# Reading a Binding Surface: Swaps on a Minibinder for a META Domain

The surface this binder covers is mostly a set of exposed strands, with a short stretch of loop at one edge. It mixes three kinds of chemistry: greasy and aromatic side chains, positively charged arginines and a lysine, and strand backbone that can pair with a neighbouring strand. The target is a META domain-containing protein from Micrococcaceae, and the sequence shown may be one domain of it. The binder is a minibinder of 76 residues. Structures and binding outcomes alike are computed, not measured, with each verdict resting on how the modelled interface scores.

Target sequence: MRGTDATGEVAWLGTDPLTVSSRKANGEWTLFVHTPCNYLQVAVSVQNDVLTQLWRMVSDRGCQEPTDDYQAWTEQLFEQPVQWKLDGDTLTLRNSHATIELKES

Starting binder sequence: GDTVFNVDLDEIGDEEYVTMERDGVRYSNMLIIPDRENRTVTVTAASDDSGEIQILTVPIVRDEDGEYTADIRLRN

Co-folded model of the target and the binder:
């Protein structure tokens, strides 16, 4: 996977990738995001191609440098509306914080 | 009023400390302990704003997709 933010290419995503999966239950989408340190369960509303966080659960495992920064960076992505696009097997998530590209899993 | 989190338990092991956040209300160091044998989950939560502590035990339910979930209802 790969990603970019205001600093340019986010190099750690190439070596310590995120995983993202989703499930819809009872009319609500939930994203499951694993970082190199912790995981997030993010309940989202979906309107057209935009995801908006309704609530989140974040595991509180002890993160050591640099994975604490990776965790914080990832949490920030979902704290703003996220535009999604699925093109073939590639999922793109984009907002003003960052753009990430993931393979479908 | 009450705030409800419909939590998927598949990623939670024998116990997990989590942070939950909804609408600016945050619960840091929430402890979630599933009892899968008895199909319950016990939650200890303290509000970051007030420090008020709630302890609740709720049933684990299987949703329409076969996933194990719990509705964690907290007073605010």
């Amino acid at each position: 996977m790969r990603g970019t933010d205001a600093t340019g290419e986010v190099a750690w995503l190439g070596t310590d990738p995120l995983t993202v999966s989703s499930r819809k239950a009872n009319g609500e989408w939930t994203l499951f995001v694993h970082t190199p340190c912790n995981y997030l369960q993010v309940a989202v509303s979906v309107q057209n191609d935009v995801l908006t966080q309704l609530w989140r659960m974040v595991s509180d495992r002890g993160c050591q440098e640099p994975t604490d920064d990776y965790q914080a960076w990832t949490e920030q992505l979902f704290e703003q509306p996220v535009q999604w696009k699925l093109d073939g097997d590639t999922l793109t998530l984009r907002n003003s914080h960052a753009t990430i590209e993931l393979k479908e899993s | 009023g009450d705030t409800v989190f419909n939590v998927d338990l598949d990623e939670i092991g024998d116990e997990e400390y989590v942070t939950m956040e909804r609408d600016g209300v945050r619960y840091s160091n929430m402890l979630i302990i599933p009892d899968r044998e008895n199909r319950t989950v016990t939650v200890t939560a303290a509000s970051d704003d007030s420090g008020e502590i709630q302890i609740l035990t709720v049933p684990i339910v299987r949703d329409e997709d076969g996933e194990y979930t719990a509705d964690i209802r907290l007073r605010n």

On the target, Trp55 and Met57 form a greasy strip, with Phe32, His34 and Tyr39 nearby. Arg23, Arg56 and Arg61 supply positive charge, and Asp60 sits in the loop at the edge.

The starting binder meets this surface mainly with its first two strands and the loop between them. Phe5 and Val7 lie against Trp55 and Met57, while Asp8 forms a salt bridge with Arg23. In the loop, Glu11 hydrogen-bonds to His34. On strand 2, Glu16 pairs with Arg61 and Glu21 with Arg56, while the backbones of Tyr17, Thr19 and Glu21 bond to the target's backbone. Each mutant below is compared with the working design, meaning the best design so far.

## Val18 to Pro with Glu21 to Asp

This mutant makes two swaps on strand 2, Val18 to Pro and Glu21 to Asp, and its predicted binding is sharply reduced. The working design remains the starting binder. There, Val18 sits against target Met57 and Val58, and Glu21 holds Arg56 through both a salt bridge and a backbone pairing. The mutant's complex is not modelled reliably enough to compare contacts. A plausible reason is the proline, which has no backbone N-H to offer and fits poorly in a strand, but the shorter acid at 21 changes too, so the two effects can't be separated.

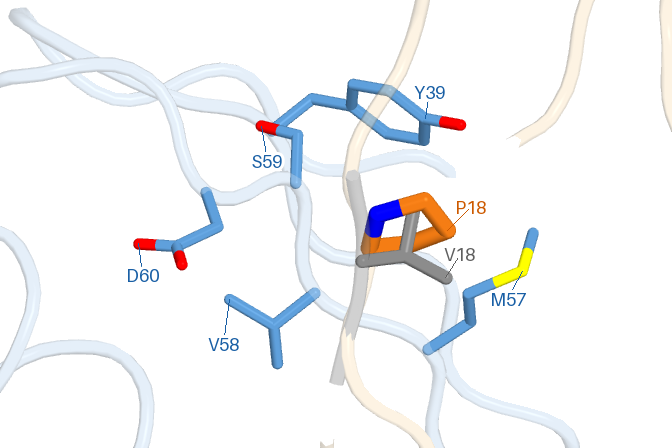
Val18 to Pro in close-up, with the old side chain in gray, the new one in orange and target residues Tyr39, Met57, Val58, Ser59 and Asp60 in blue. Here and below, any dashes link polar atoms that lie close in one sampled model; the text follows the consensus of the predictions, so the two can differ.

## Asp14 to Ser with Val61 to Ser

Here Asp14, in a loop, and Val61, on strand 7, both become serine. Predicted binding is improved, and this mutant becomes the working design. Neither position has a steady contact with the target, before or after. The one recorded change is elsewhere: Ile12 loosens its hold on Met57, keeping only slight contact with Met57 and Tyr39. That loss doesn't explain a gain, so the cause stays open, as does the share owed to each serine.

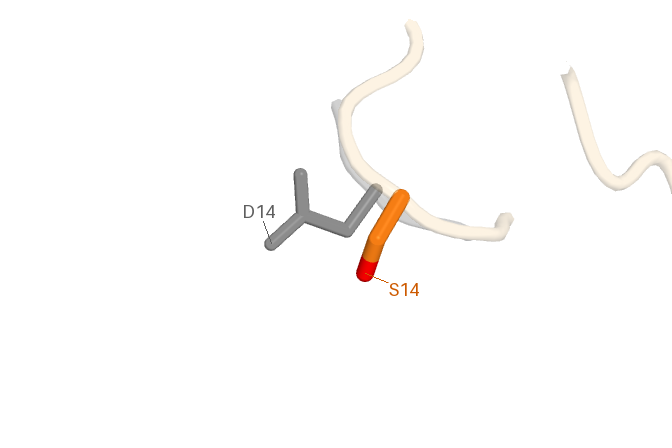
Asp14 to Ser in close-up, where no target residue is near enough to be drawn.

## Ile12 to Leu with Met20 to Leu

Two greasy residues, Ile12 in the loop and Met20 on strand 2, are both swapped for leucine. Predicted binding is sharply reduced, so the working design is kept. Leu20 still reaches Trp55 and Met57, as Met20 did, but Leu12 loses the slight contact that Ile12 had with Tyr39 and Met57. The first strand also shifts: Phe5 trades Trp55 for Met57, Val7 loses Met57, and Asp8 loses its salt bridge with Arg23. Losing that charge pairing probably contributes, though the mutant doesn't show which leucine sets off the change.

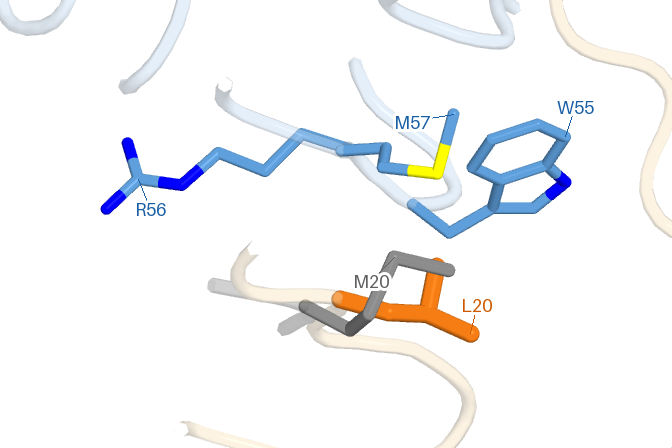
Met20 to Leu in close-up, with target residues Trp55, Arg56 and Met57.

## Ile12 to Arg with Val18 to Ile

Ile12 becomes arginine while Val18 becomes isoleucine, and predicted binding is sharply reduced. The working design carries on without either swap. In it, Ile12 lies lightly near Tyr39 and Met57, and Val18 rests on Met57 and Val58. The model of this mutant is too uncertain to give contacts. One likely factor is that arginine brings a long, charged side chain to a spot beside greasy Met57. The larger side chain at 18 may matter too, and the pair leaves that undecided.

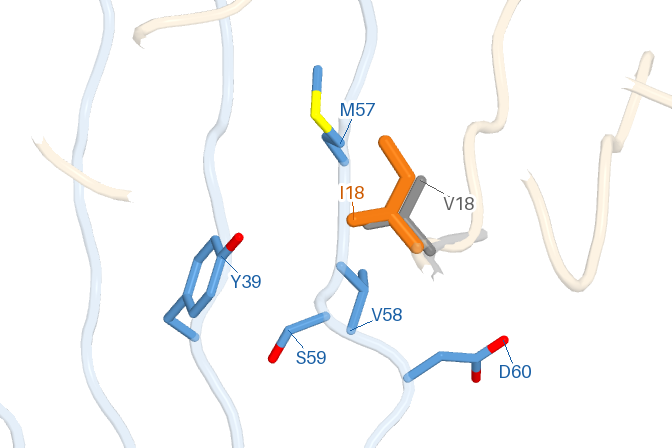
Val18 to Ile in close-up, with target residues Tyr39, Met57, Val58, Ser59 and Asp60.

## Ile12 to Val

This single swap, Ile12 to Val, trims a greasy loop side chain by one carbon. Predicted binding is improved, and the mutant becomes the working design. Val12 touches Tyr39 and Met57 as lightly as Ile12 did. What changes is a neighbour: Glu16 now also rests against Tyr39. The smaller side chain may give the loop a little more room, which would suit that new contact, but this is an inference.

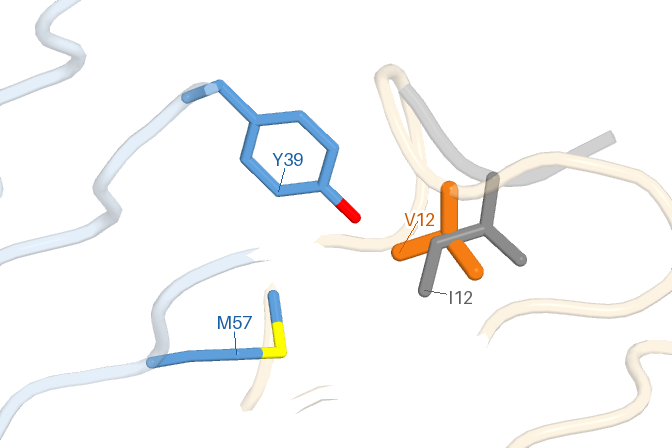
Ile12 to Val in close-up, with target residues Tyr39 and Met57.

## Glu16 to Gln

Glu16, on strand 2, becomes glutamine, a side chain of nearly the same size but without the charge. Predicted binding is sharply reduced, and the working design is unchanged. Glu16 had a salt bridge with Arg61 and contact with Tyr39; Gln16 keeps only slight contact with Tyr39, Ser59 and Asp60. Other contacts go as well: Glu11 with the side chain of His34, Val18 with Ser59, and a backbone hydrogen bond from Thr19 to Asp60. Because this swap stands alone, the result belongs to position 16, and the missing negative charge opposite Arg61 is the likeliest reason.

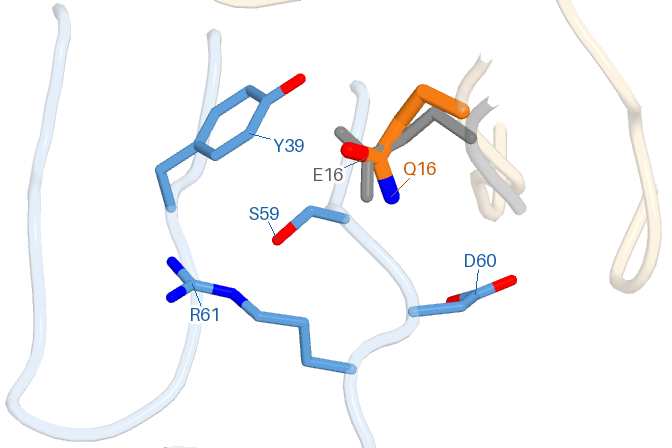
Glu16 to Gln in close-up, with target residues Tyr39, Ser59, Asp60 and Arg61.

## Asp8 to Thr with Asp23 to Met

Asp8 on strand 1 becomes threonine, and the binder's own Asp23, in a loop, becomes methionine. Predicted binding is reduced, and the working design stays in place. Thr8 keeps its contact with Phe32 and its backbone hydrogen bond to Gln41, but it meets the target's Arg23 through a hydrogen bond where Asp8 had a salt bridge. Met23 touches Leu54 only slightly, just as Asp23 did. The loss of negative charge facing Arg23 fits the result, although Met23 can't be ruled out as a contributor.

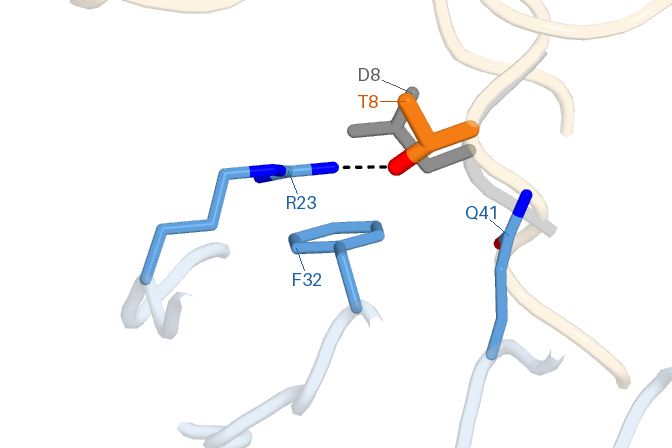
Asp8 to Thr in close-up, with target residues Arg23, Phe32 and Gln41.

## Glu16 to Arg with Tyr17 to Phe

Two neighbours on strand 2 change together, Glu16 to Arg and Tyr17 to Phe, and predicted binding is sharply reduced. The working design keeps both original residues. Phe17 preserves the backbone pairing with Asp60 that Tyr17 makes. Arg16, by contrast, has no steady contact, where Glu16 had Arg61 and Tyr39. Nearby, Glu11 gives up His34 and moves against Phe32. Putting a positive charge near Arg61 probably causes repulsion, though losing tyrosine's hydroxyl may also play a part.

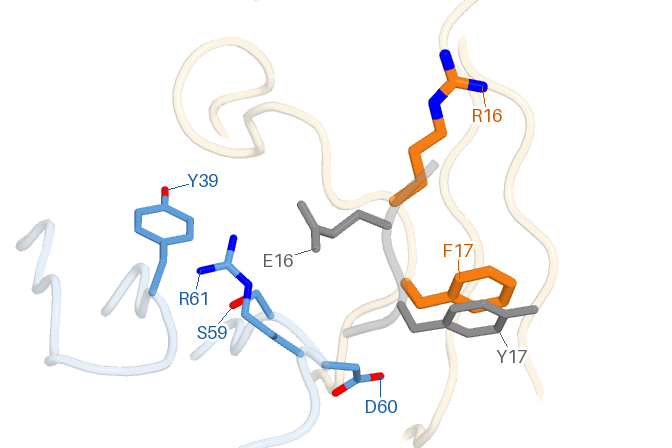
Tyr17 to Phe and Glu16 to Arg in close-up, with target residues Tyr39, Ser59, Asp60 and Arg61.

## Glu11 to Leu with Asp65 to Glu

In this mutant the loop residue Glu11 becomes leucine, and Asp65, in another loop, becomes glutamate. Predicted binding is improved, and both swaps enter the working design. Glu11 had a hydrogen bond to His34 and contact with His34 and Tyr39; Leu11 instead lies against Phe32, Tyr39 and Gln41. Glu65 stays in slight contact with Arg23 and Lys24, as Asp65 was. Val12 now sits firmly on Tyr39 and Met57, and the backbone of Asn6 bonds to Gln41, while Met20 lets go of Trp55. A greasy side chain between two aromatic residues is a reasonable explanation, but Glu65 arrives at the same time and may share the credit.

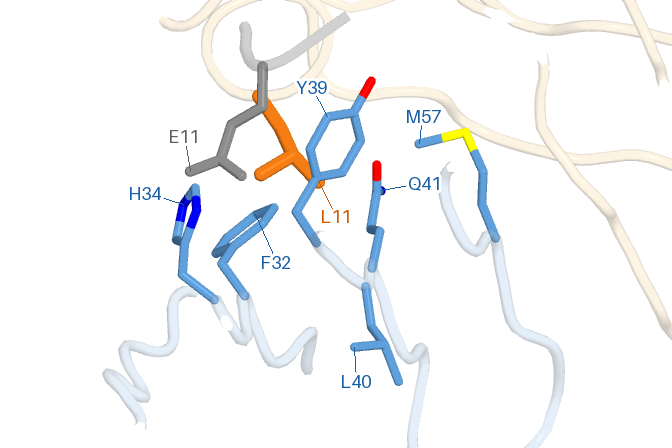
Glu11 to Leu in close-up, with target residues Phe32, His34, Tyr39, Leu40, Gln41 and Met57.

## Thr19 to Ile with Glu21 to Tyr

Thr19 becomes isoleucine and Glu21 becomes tyrosine, both on strand 2. Predicted binding is sharply reduced, and the working design holds. Each new residue keeps its backbone pairing, Ile19 with Val58 and Tyr21 with Arg56. The losses are polar: the hydrogen bonds from Thr19 to Asp60 and the salt bridge from Glu21 to Arg56. Val12 also leaves Tyr39 and Met57. Replacing polar and charged partners with greasier ones probably costs more than the new contacts return, but the pair doesn't say which swap matters more.

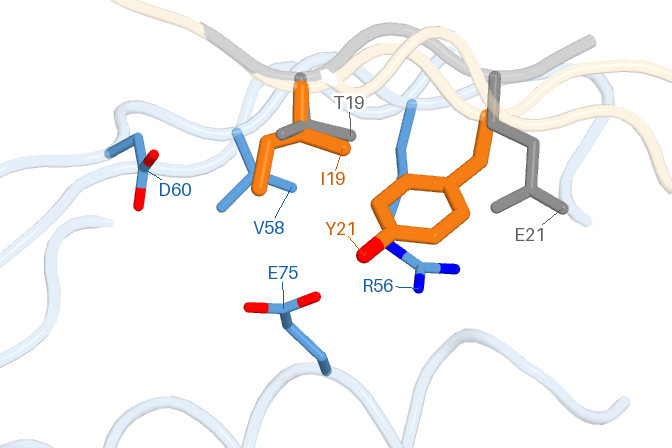
Thr19 to Ile and Glu21 to Tyr in close-up, with target residues Arg56, Val58, Asp60 and Glu75.

## Glu16 to Thr with Thr19 to Leu

Glu16 becomes threonine and Thr19 becomes leucine. Predicted binding is sharply reduced, leaving the working design as before. Glu16 had a salt bridge with Arg61, a hydrogen bond to Tyr39 and contact with Ser59; Thr16 has only slight contact with Tyr39. Leu19 keeps the backbone pairing with Val58 but loses the hydrogen bonds to Asp60. The binder's Arg26 also comes close to the target's Arg56, placing like charges together. The lost charge at 16 is a likely cause, with position 19 a possible second one.

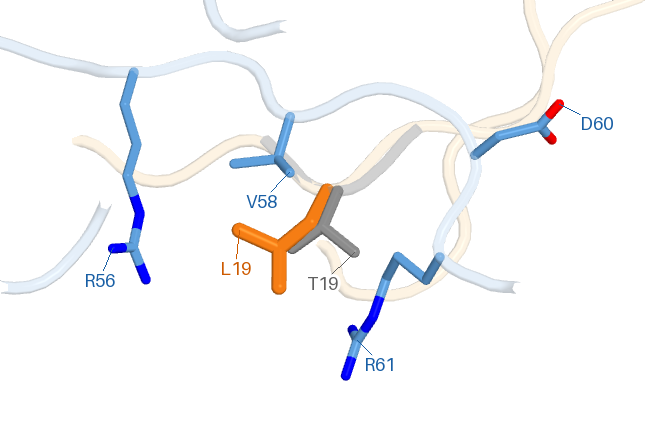
Thr19 to Leu in close-up, with target residues Arg56, Val58, Asp60 and Arg61.

## Glu16 to Pro with Glu65 to Lys

Glu16 becomes proline, and the loop residue Glu65 becomes lysine. Predicted binding is reduced, and the working design is retained. Pro16 has no steady contact with the target, so the links to Arg61, Tyr39 and Ser59 are gone. Neighbouring Glu15 partly fills in, with a backbone hydrogen bond to Tyr39 and contact with Ser59. Lys65 touches only Lys24, and slightly. Both swaps remove negative charge from a surface rich in positive charge, which is a sensible reason for the loss, but their shares are unknown.

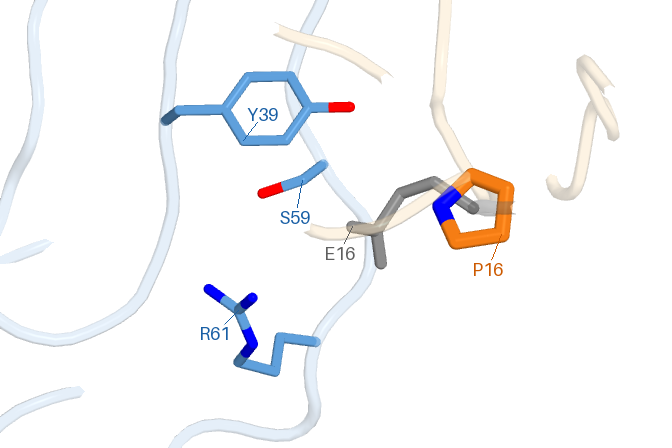
Glu16 to Pro in close-up, with target residues Tyr39, Ser59 and Arg61.

## Phe5 to Leu with Leu11 to Asn

Phe5 on strand 1 becomes leucine, and Leu11 in the loop becomes asparagine. Predicted binding is sharply reduced, so neither swap is carried forward. Leu5 still lies against Trp55, as Phe5 does. Asn11 keeps Phe32 and Tyr39, loses Gln41 and gains a backbone hydrogen bond to Arg61. Asn6 picks up contacts with Arg23 and Ala25, but Val12 leaves Tyr39 and Met57. A polar side chain among aromatic residues may be a poor match, and losing the ring at 5 may hurt as well.

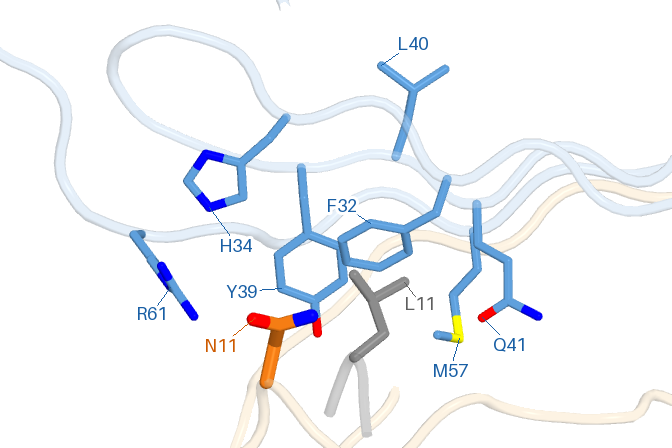
Leu11 to Asn in close-up, with target residues Phe32, His34, Tyr39, Leu40, Gln41, Met57 and Arg61.

## Leu11 to Val

Leu11 alone becomes valine, still greasy but shorter. Predicted binding is reduced, and the working design keeps its leucine. Val11 retains Phe32 and Tyr39 but loses contact with Gln41. With no other swap involved, the effect belongs to this position, and the smaller side chain's shorter reach is the probable reason.

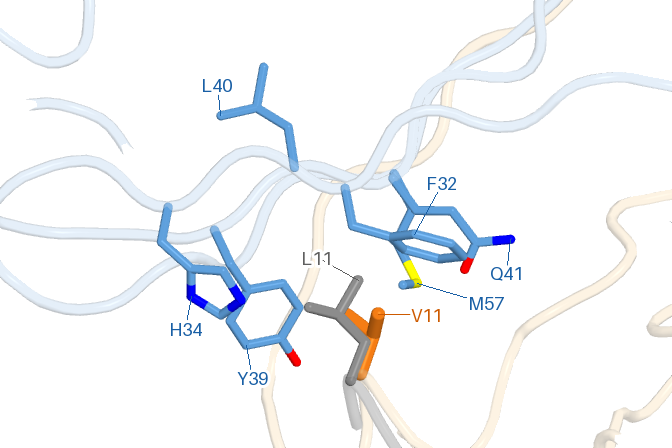
Leu11 to Val in close-up, with target residues Phe32, His34, Tyr39, Leu40, Gln41 and Met57.

## Phe5 to Leu with Asn29 to Arg

Phe5 becomes leucine again, this time with the loop residue Asn29 turned to arginine. Predicted binding is sharply reduced, and the working design stands. Leu5 once more keeps its contact with Trp55. Arg29 loses the backbone hydrogen bond that Asn29 makes to Asp60, Asp8 loses its own to Gln41, and Val12 again leaves Tyr39 and Met57. Loss of the aromatic ring facing Trp55 may contribute, but Arg29 could account for much of the drop.

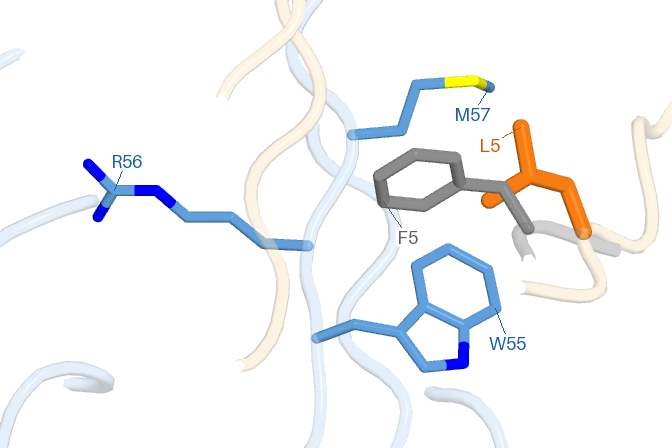
Phe5 to Leu in close-up, with target residues Trp55, Arg56 and Met57.

## Leu11 to Glu with Met20 to Phe

Leu11 returns to glutamate, and Met20 on strand 2 becomes phenylalanine. Predicted binding is sharply reduced, and the working design is not replaced. Glu11 regains the hydrogen bond to His34 and keeps Phe32 and Tyr39, but loses Gln41. Phe20 moves from Met57 to Trp55. Val7 loses Met57, Val12 loses Tyr39, and Asp8 loses its backbone bond to Gln41. Charge in a largely aromatic pocket may be one cause and the bulkier ring at 20 another; the pair doesn't separate them.

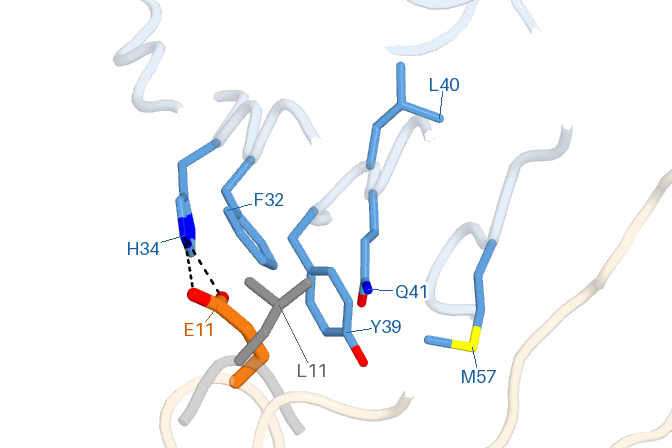
Leu11 to Glu in close-up, with target residues Phe32, His34, Tyr39, Leu40, Gln41 and Met57.

## The final design

The best design carries five changes from the start: Glu11 to Leu, Ile12 to Val, Asp14 to Ser, Val61 to Ser and Asp65 to Glu. Its predicted binding is greatly improved over the starting binder, and its interface is modelled with confidence.

Final binder sequence: GDTVFNVDLDLVGSEEYVTMERDGVRYSNMLIIPDRENRTVTVTAASDDSGEIQILTVPISRDEEGEYTADIRLRN

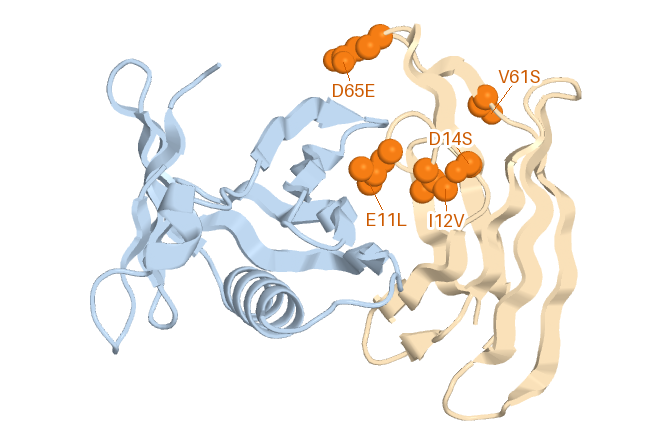
The whole final complex, with the target in pale blue, the binder in pale orange and the side chains that differ from the start as orange spheres.

## What this target wants from a binder

The predictions favor negative charge where the target is positive. Position 16 gives the clearest case: glutamate reaches Arg61, and glutamine alone costs a great deal. Arginine, threonine and proline also do worse there, though each came with a second swap. Aspartate at 8, facing Arg23, and glutamate at 21, facing Arg56, follow the same logic with less certainty, since they were only tested in pairs.

In the loop, the predictions favor greasy side chains of the right size. Leucine at 11 suits Phe32 and Tyr39; valine alone is worse, and asparagine and glutamate fare worse in pairs. At 12, valine beats isoleucine on its own, while leucine and arginine do poorly in company.

Along the strands, the safest choice is to keep Phe5 near Trp55, Val18 and Met20 near Met57, and Thr19 near Asp60. Every swap tried at these positions lowers predicted binding, but always alongside another, so these remain cautions. The same holds for Tyr17 and Asn29. The gain from the serines at 14 and 61 is a reminder that positions without steady contacts can matter for reasons the contacts don't reveal.

Above all, the predictions advise against removing or reversing the charge opposite Arg61, and against assuming that a kept contact means kept binding: Leu5 still touches Trp55 in both of its mutants, and both are predicted to bind far less well.